Side-chain preferences of a minibinder against phosphoribosylformylglycinamidine synthase I

The target is phosphoribosylformylglycinamidine synthase I, an enzyme of purine biosynthesis, from an unclassified member of the Elusimicrobiota. Its sequence, which may represent a single domain, is: MKPKAIILRGPGTNCDIETFSSFRHAGAAPELVHINKLVSGEKNLLDYSILALPGGFSYGDDISAGKIFAVKIRKLAGNIKKFIHEGRPVIGICNGFQVLVKTGFLPENKKHKQVSTLYTNECGHFLAKWVKLKVNKKSPCIFTKNLPDEIELPIAHGEGKFIVEDKKIMDEILNENLCSLTYVENPNGSMHDIAGITNKKGNCFGLMPHPERNLFIWQNPDRKTPIKEIQAAGYQIFKNSVDYAK

The site spans a helix bearing charged and polar side chains, neighbouring strands and loops, and a patch rich in aromatic residues. The binder is a 74-residue miniprotein that lays two helices across this surface. Every structure and every effect on binding described here is predicted by computation, not measured.

The starting binder sequence is: SKREAMQSFLADVKVFLARLERMYAHVMAALKALEGDDERAALKRGYEDEKADIEFYYDLYRREHDFLMAQLAQ

Backbone model:
Amino acid sequence: MKPKAIILRGPGTNCDIETFSSFRHAGAAPELVHINKLVSGEKNLLDYSILALPGGFSYGDDISAGKIFAVKIRKLAGNIKKFIHEGRPVIGICNGFQVLVKTGFLPENKKHKQVSTLYTNECGHFLAKWVKLKVNKKSPCIFTKNLPDEIELPIAHGEGKFIVEDKKIMDEILNENLCSLTYVENPNGSMHDIAGITNKKGNCFGLMPHPERNLFIWQNPDRKTPIKEIQAAGYQIFKNSVDYAK
Amino acid sequence: SKREAMQSFLADVKVFLARLERMYAHVMAALKALEGDDERAALKRGYEDEKADIEFYYDLYRREHDFLMAQLAQ
């Protein structure tokens, strides 16, 4: 049976259909679900094998899209904690990673509180470009298994600067290999070049780059290597979660 | 099959492009409505960022569309 992947929609969600396509191509049974249907109980999170918080961006003065989504995620925190504890994969992409940070799911901590922040990029501008990422092969992250040492993914964000002020939390991230992806050339000023992190189990993953926008090798216009395969690093990230959930 | 995967993804790409075109039209209308409005600079910057994001991803998927069309024509 194909694992069921729930892809949450909410305020500011714009990458939901790309994330849906990614899971379908990776062999899941994806479903787009508005978060209000989980809050109301119309849909039950625990009926799914994989949870995805897709990317998106705020429109206009209301920079609160991520805050509103975070409030709704907090209402579901008990079920999401159970989902993660049972070993079910969770991925938060860009805005979805920001939500996991705001709600205390990443970085993992005993108090389940926000212990990090994604700030305005160091350069002060929105960034939209392809970046090279180093894969930490020692990481417990299930999403970054079976990747080459270096991958390329597109980024598109204005608030991608990852900061952890608590040294104990940062030491845990580094010493336990919870940072699974780092920027080769840091575009946004994230501490320790961090592009993506996981929890200690390795099944909850948050990243600023967009794997749902790199399913196929030819999508990168600056790519220098010949095309030998049709599938790219973004595909493999989704495939890893699908294989894990089987 | 590889060809079936390409056909399926081409169908997805066409949907992505159509959505991006609608989003772009909305953003351009919003920026036009804010033309000359110095009091809502943060709102303007938000739409300018969204415009840049859409343009980046439209270019990405337009090239994907053309590549898949060429592959499937063989």

The binder's first helix runs along target Asp16 to His25, while its second passes target Phe57, Phe126 and Arg213 on the way to Trp218. Each round alters the parent sequence, meaning the best design so far, and is judged against it.

Round 1 changes Ser8 to His in the binder's first helix, and predicted affinity falls sharply. Serine hydrogen-bonds to target Arg24, whereas histidine rests against target Ala128, with the binder in a different pose. The ring may not fit the original arrangement, though the shift makes it hard to blame any one contact.

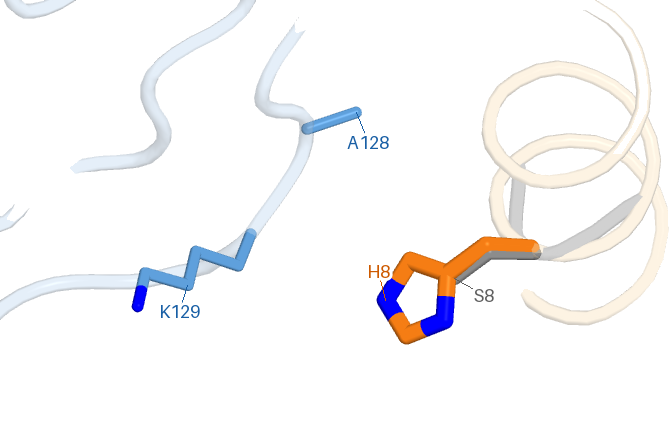
Ser8 to His near target Ala128 and Lys129, with the old binder overlaid on the new pose, the old side chain gray, the new one orange and target residues blue. In every panel, a dashed line is a polar contact in that particular model; a bond that most other predictions lack is treated as absent in the text.

Round 2 changes Glu64 to Ala in the second helix, and the variant is predicted to bind better. Glutamate lies against target Trp218 and Gln219 and hydrogen-bonds to the tryptophan. Alanine keeps only the packing with Trp218. Accommodating a long, flexible, charged side chain here may cost more than its hydrogen bond returns. Ala64 enters the parent sequence.

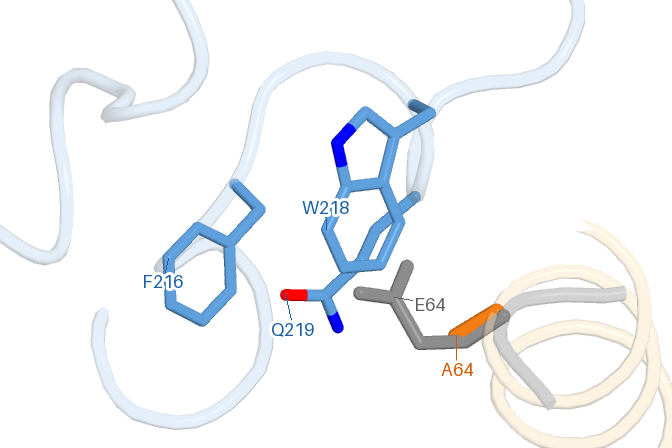
Glu64 to Ala beside target Phe216, Trp218 and Gln219.

In round 3, Tyr61 to Arg underperforms in silico. The tyrosine, on the second helix, sits against target Glu18 and Arg213, and arginine only grazes them. Binder Asp12 also loses its packing with target Ser21. A broad, neutral ring seems to cover these opposite charges better than a flexible cation does, and Tyr61 stays.

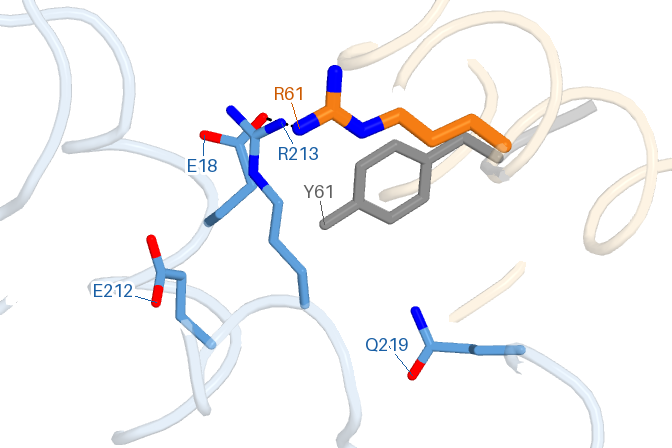
Tyr61 to Arg with target Glu18, Glu212, Arg213 and Gln219.

Round 4 tries Phe9 to Gln, which is predicted to bind worse. From the first helix, phenylalanine reaches target His25, Leu215, Phe216, Trp218 and Gln219. Glutamine retains just Phe216 and Trp218, and binder Lys2 parts from target Ile230, although binder Leu60 picks up target Pro154. A polar amide probably fills this largely aromatic recess poorly, and the substitution is dropped.

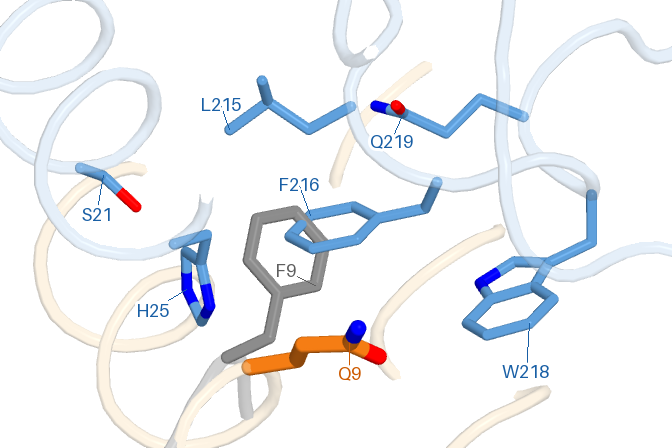
Phe9 to Gln among target His25, Leu215, Phe216, Trp218 and Gln219.

With Ala5 to Thr in round 5, predicted affinity rises. Alanine, early in the first helix, hardly reaches target His25, while threonine settles against target Phe216 and Ile230. The branched side chain plausibly fills space beside these hydrophobic residues. Elsewhere, binder Arg19 gains a hydrogen bond to the backbone of target Asn14 and binder Asp53 meets target Phe57, while contacts with target Leu215 and Ile227 lapse. Thr5 is carried forward with Ala64.

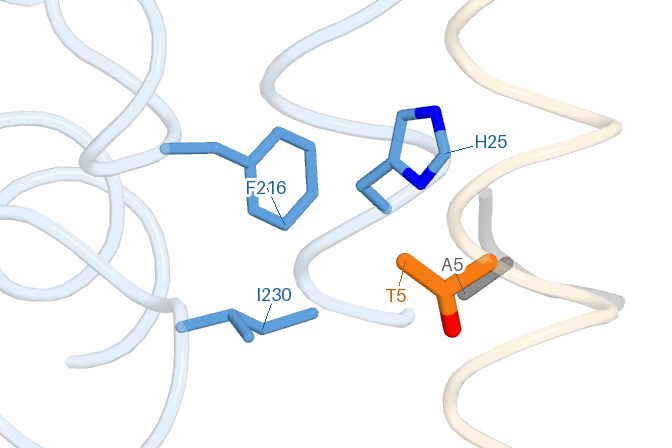
Ala5 to Thr next to target His25, Phe216 and Ile230.

Round 6 changes Phe56 to Tyr in the second helix, and predicted affinity falls. Phenylalanine lies across the target strands at Ala128, Lys129, Trp130 and Pro154. Tyrosine keeps the first two but trades the remaining packing for a hydrogen bond to Trp130. Binder Arg19 also loses its bond to the target backbone. The hydroxyl may pull the ring out of a better nonpolar fit, and Phe56 is retained.

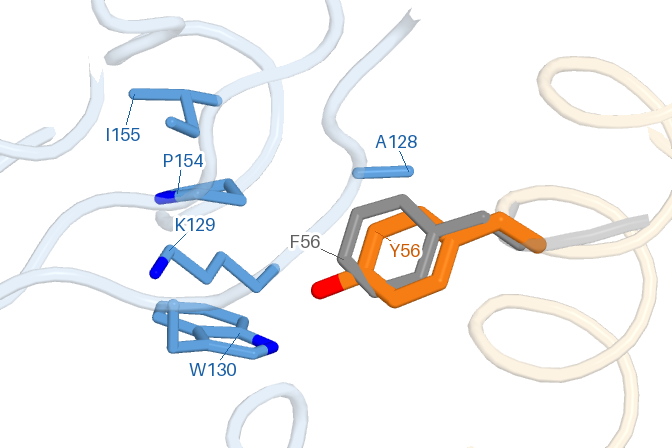
Phe56 to Tyr against target Ala128, Lys129, Trp130 and Pro154.

Tyr57 to Trp, in round 7, leaves predicted affinity about where it was. Tyrosine, on the second helix, contacts target Ala156 and Arg213, and the larger indole extends to target Pro154 and His210 as well. There appears to be room for bulk, but the contacts do not explain why the extra packing brings no gain. The parent sequence is unchanged.

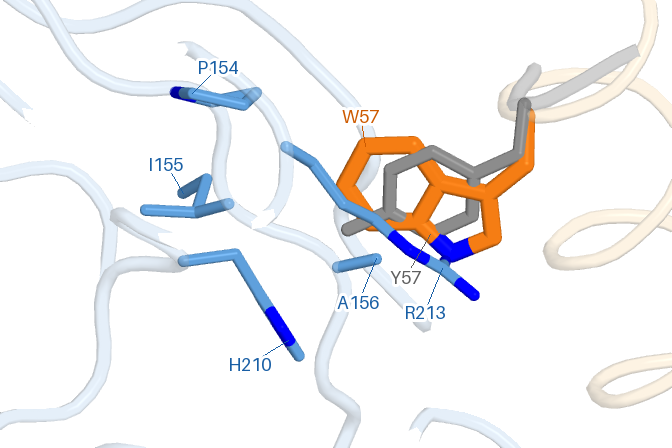
Tyr57 to Trp with target Pro154, Ala156, His210 and Arg213.

Round 8 makes the substitution Asp12 to Gln, and the variant is predicted to bind far worse. Aspartate ties the first helix to the target through hydrogen bonds with Ser21 and His25 and a salt bridge with Arg24. The glutamine variant cannot be placed reliably, so its contacts are unknown. Being longer and uncharged, it probably cannot reproduce this network, and Asp12 stays.

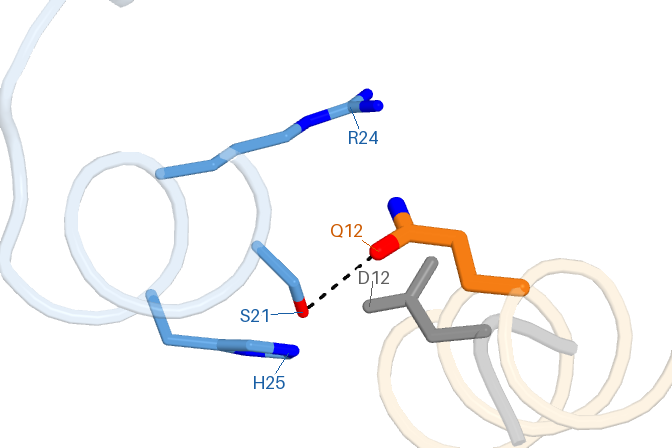
Asp12 to Gln near target Ser21, Arg24 and His25.

Round 9 combines Phe9 to His with Ala64 to Thr, and the pair performs on a par with the parent sequence in silico. Histidine loses target His25 but stays against Phe216, Trp218 and Gln219, adding a hydrogen bond to Trp218. Threonine only brushes target Trp218 and Gln219, where alanine rests against the latter. The substitutions could each be neutral or could offset one another, and neither is kept.

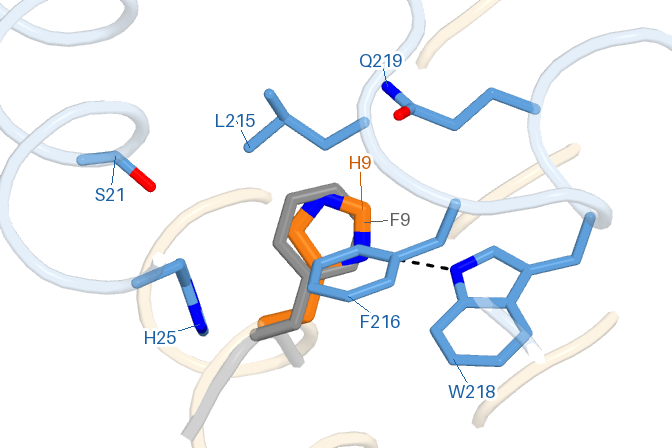
Phe9 to His among target His25, Phe216, Trp218 and Gln219.

In round 10, Thr5 to Ile and Phe9 to His together make little difference to predicted binding. Isoleucine touches target Phe216 and Ile230 just as threonine does. Histidine this time preserves all of the phenylalanine's partners and again hydrogen-bonds to target Trp218. This suggests that another flat ring can serve at position 9, although histidine is not tested alone. The parent sequence stands.

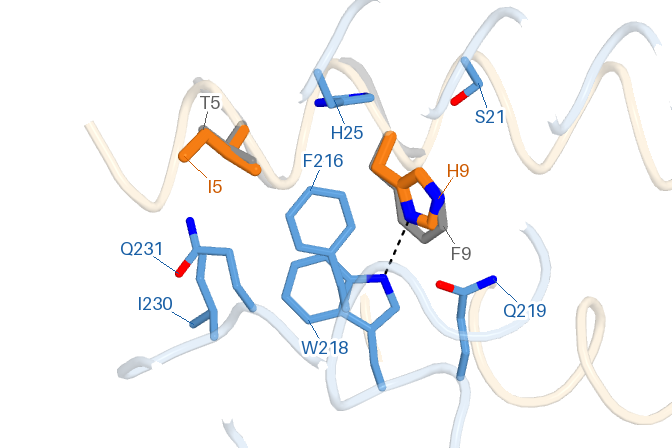
Thr5 to Ile and Phe9 to His with target His25, Phe216, Trp218, Gln219 and Ile230.

Round 11 applies Phe9 to Gln with Thr5 now present, and the variant underperforms in silico. Glutamine holds on to target Phe216 alone. Nearby, binder Lys2, Thr5 and Met6 lose target Ile230, Phe216 and Trp218, respectively. As in round 4, the losses spread beyond the changed residue, suggesting that the ring helps seat this whole end of the first helix. Phe9 remains.

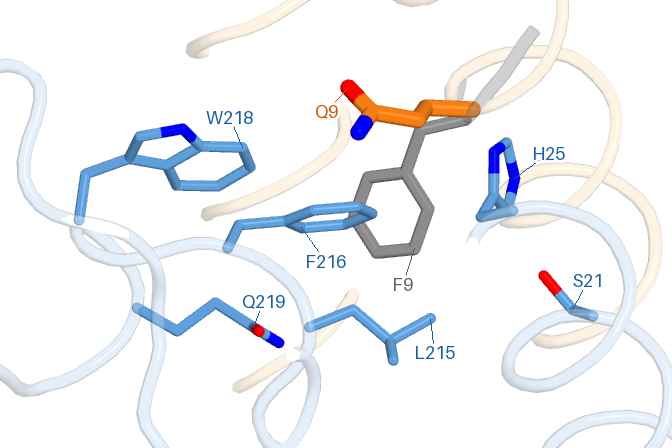
Phe9 to Gln beside target His25, Phe216, Trp218 and Gln219.

Round 12 changes Leu68 to Tyr, late in the second helix, and predicted affinity drops. Leucine leans on target Trp218, while tyrosine leaves it and makes only glancing contact with target Phe216 and Ile230. Binder Met6 and Phe9 lose Trp218 too. The bulky ring appears to disturb the hydrophobic cluster around that tryptophan, and it is not adopted.

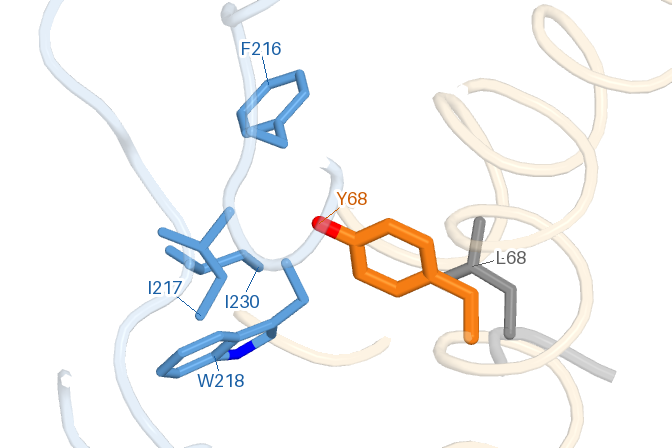
Leu68 to Tyr near target Phe216, Ile217, Trp218 and Ile230.

Phe16 to Arg, in round 13, underperforms by a wide margin in silico. Phenylalanine, midway along the first helix, covers target Ile17, Glu18 and Ser21. Arginine forms hydrogen bonds with target Asn14 and a salt bridge with Glu18, but gives up Ile17 and Ser21 and brings its positive charge close to target Arg213. Lost packing and repulsion probably outweigh the new polar bonds. The parent sequence keeps Phe16.

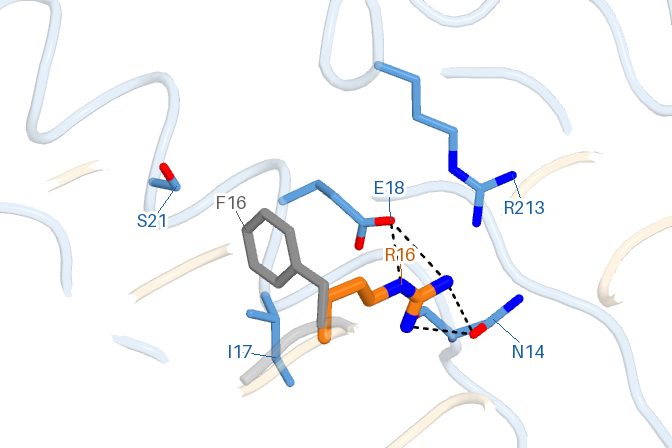
Phe16 to Arg with target Asn14, Ile17, Glu18, Ser21 and Arg213.

Round 14 pairs Tyr57 to Arg with Ala64 to Asp, and the variant outperforms the parent sequence in silico. Arginine gives up the tyrosine's contact with target Ala156, hydrogen-bonds to the side chain and backbone of target Asn14, and forms a salt bridge with target Glu18. It still lies against target Arg213 despite their shared charge. Aspartate keeps the alanine's contact with target Gln219 and adds a hydrogen bond to it. Binder Glu50 also gains hydrogen bonds to target Asn14 and Tyr59.

Both substitutions are carried forward, and neither can be credited alone. The arginine finds the same polar partners as the one in round 13, so the difference may be that position 57 reaches them with binder Phe16 left in place.

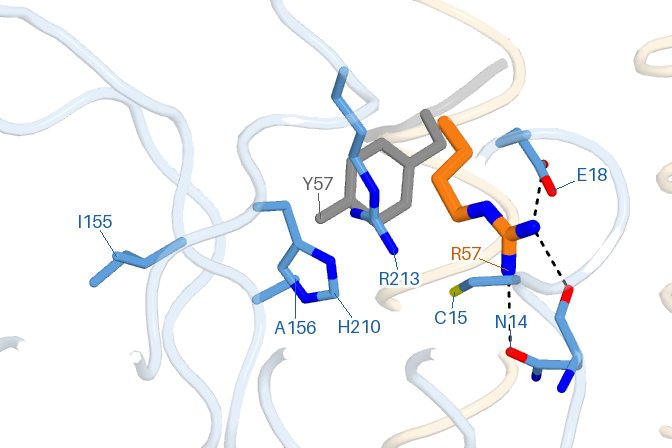
Tyr57 to Arg with target Asn14, Glu18, Ala156 and Arg213.

Round 15 changes Lys2 to Glu at the start of the first helix, and predicted affinity holds roughly steady. Lysine touches target Glu229 and Ile230, and glutamate keeps only Ile230. Tolerance of a reversed charge suggests that this edge of the interface depends little on electrostatics. Lys2 stays in the parent sequence.

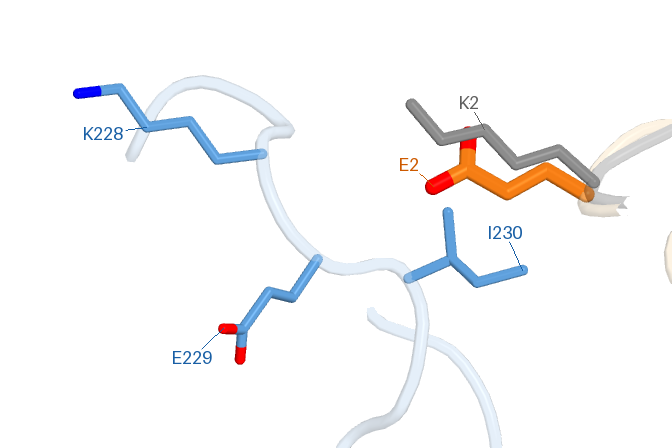
Lys2 to Glu near target Lys228, Glu229 and Ile230.

In round 16, Leu68 to Met is predicted to bind about as well as the parent sequence. Methionine takes over the leucine's contact with target Trp218. Set beside the tyrosine of round 12, this points to a preference for a medium-sized nonpolar side chain that can stay on the tryptophan. Leu68 is retained.

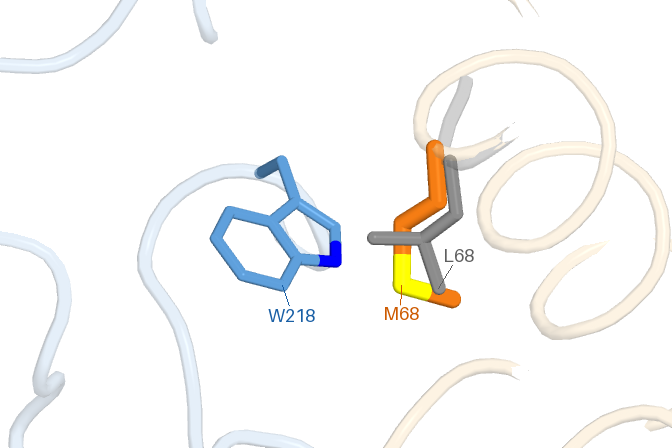
Leu68 to Met against target Trp218.

Round 17 tests Thr5 to Ile by itself, with no appreciable change in predicted affinity. Both side chains fit against target Phe216 and Ile230. Since isoleucine has no hydroxyl, the advantage of threonine over alanine probably comes from its branched bulk. Thr5 remains.

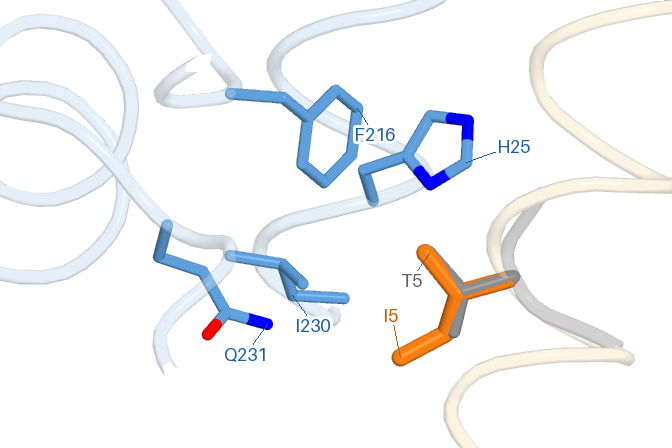
Thr5 to Ile with target His25, Phe216, Ile230 and Gln231.

Round 18 changes Asp53 to Leu in the second helix, and the variant is predicted to bind worse. Aspartate forms a salt bridge with target Arg213 while touching target Phe57 and Phe126. Leucine keeps only Phe126, and binder Glu50 loses its hydrogen bond to target Asn14. Despite the aromatic neighbours, negative charge seems more useful here than hydrophobicity, and Asp53 stays.

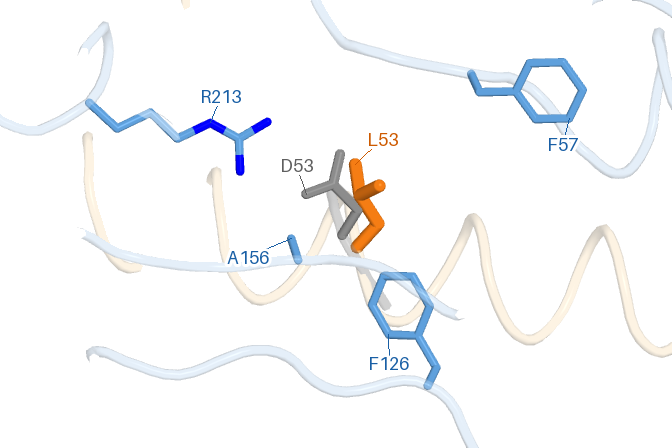
Asp53 to Leu among target Phe57, Phe126, Ala156 and Arg213.

The best design overall is the one from round 14: SKRETMQSFLADVKVFLARLERMYAHVMAALKALEGDDERAALKRGYEDEKADIEFRYDLYRRDHDFLMAQLAQ

It differs from the start by Ala5 to Thr, Tyr57 to Arg and Glu64 to Asp, the last by way of alanine. It is predicted to bind far better than the starting sequence, and its interface is modelled with confidence.

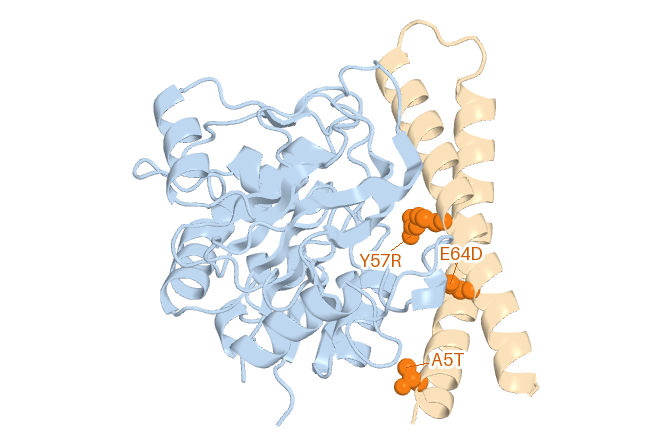
The whole final complex, with the target pale blue, the binder pale orange and the side chains that differ from the start as orange spheres.

On the binder's first helix, the predictions most strongly favor keeping Asp12 against target Ser21, Arg24 and His25, Phe16 over target Ile17 and Glu18, and the small Ser8 beside target Arg24. At the patch formed by target Phe216, Trp218 and Ile230, they favor a branched threonine or isoleucine at binder position 5, a ring at position 9, and leucine or methionine at position 68.

Along the second helix, they favor Asp53 facing target Arg213, phenylalanine at position 56 on the target strands, and Tyr61 beside target Glu18. Arg57, reaching target Asn14 and Glu18, is favored in combination with Asp64 at target Gln219, and position 64 appears to suit short side chains. Binder position 2 accepts either charge.

The predictions argue against histidine at binder position 8, glutamine at 9 or 12, arginine at 16 or 61, leucine at 53, and tyrosine at 56 or 68. In particular, they disfavor gaining a hydrogen bond or salt bridge at the expense of the close packing that binder Phe16 and Phe56 already provide.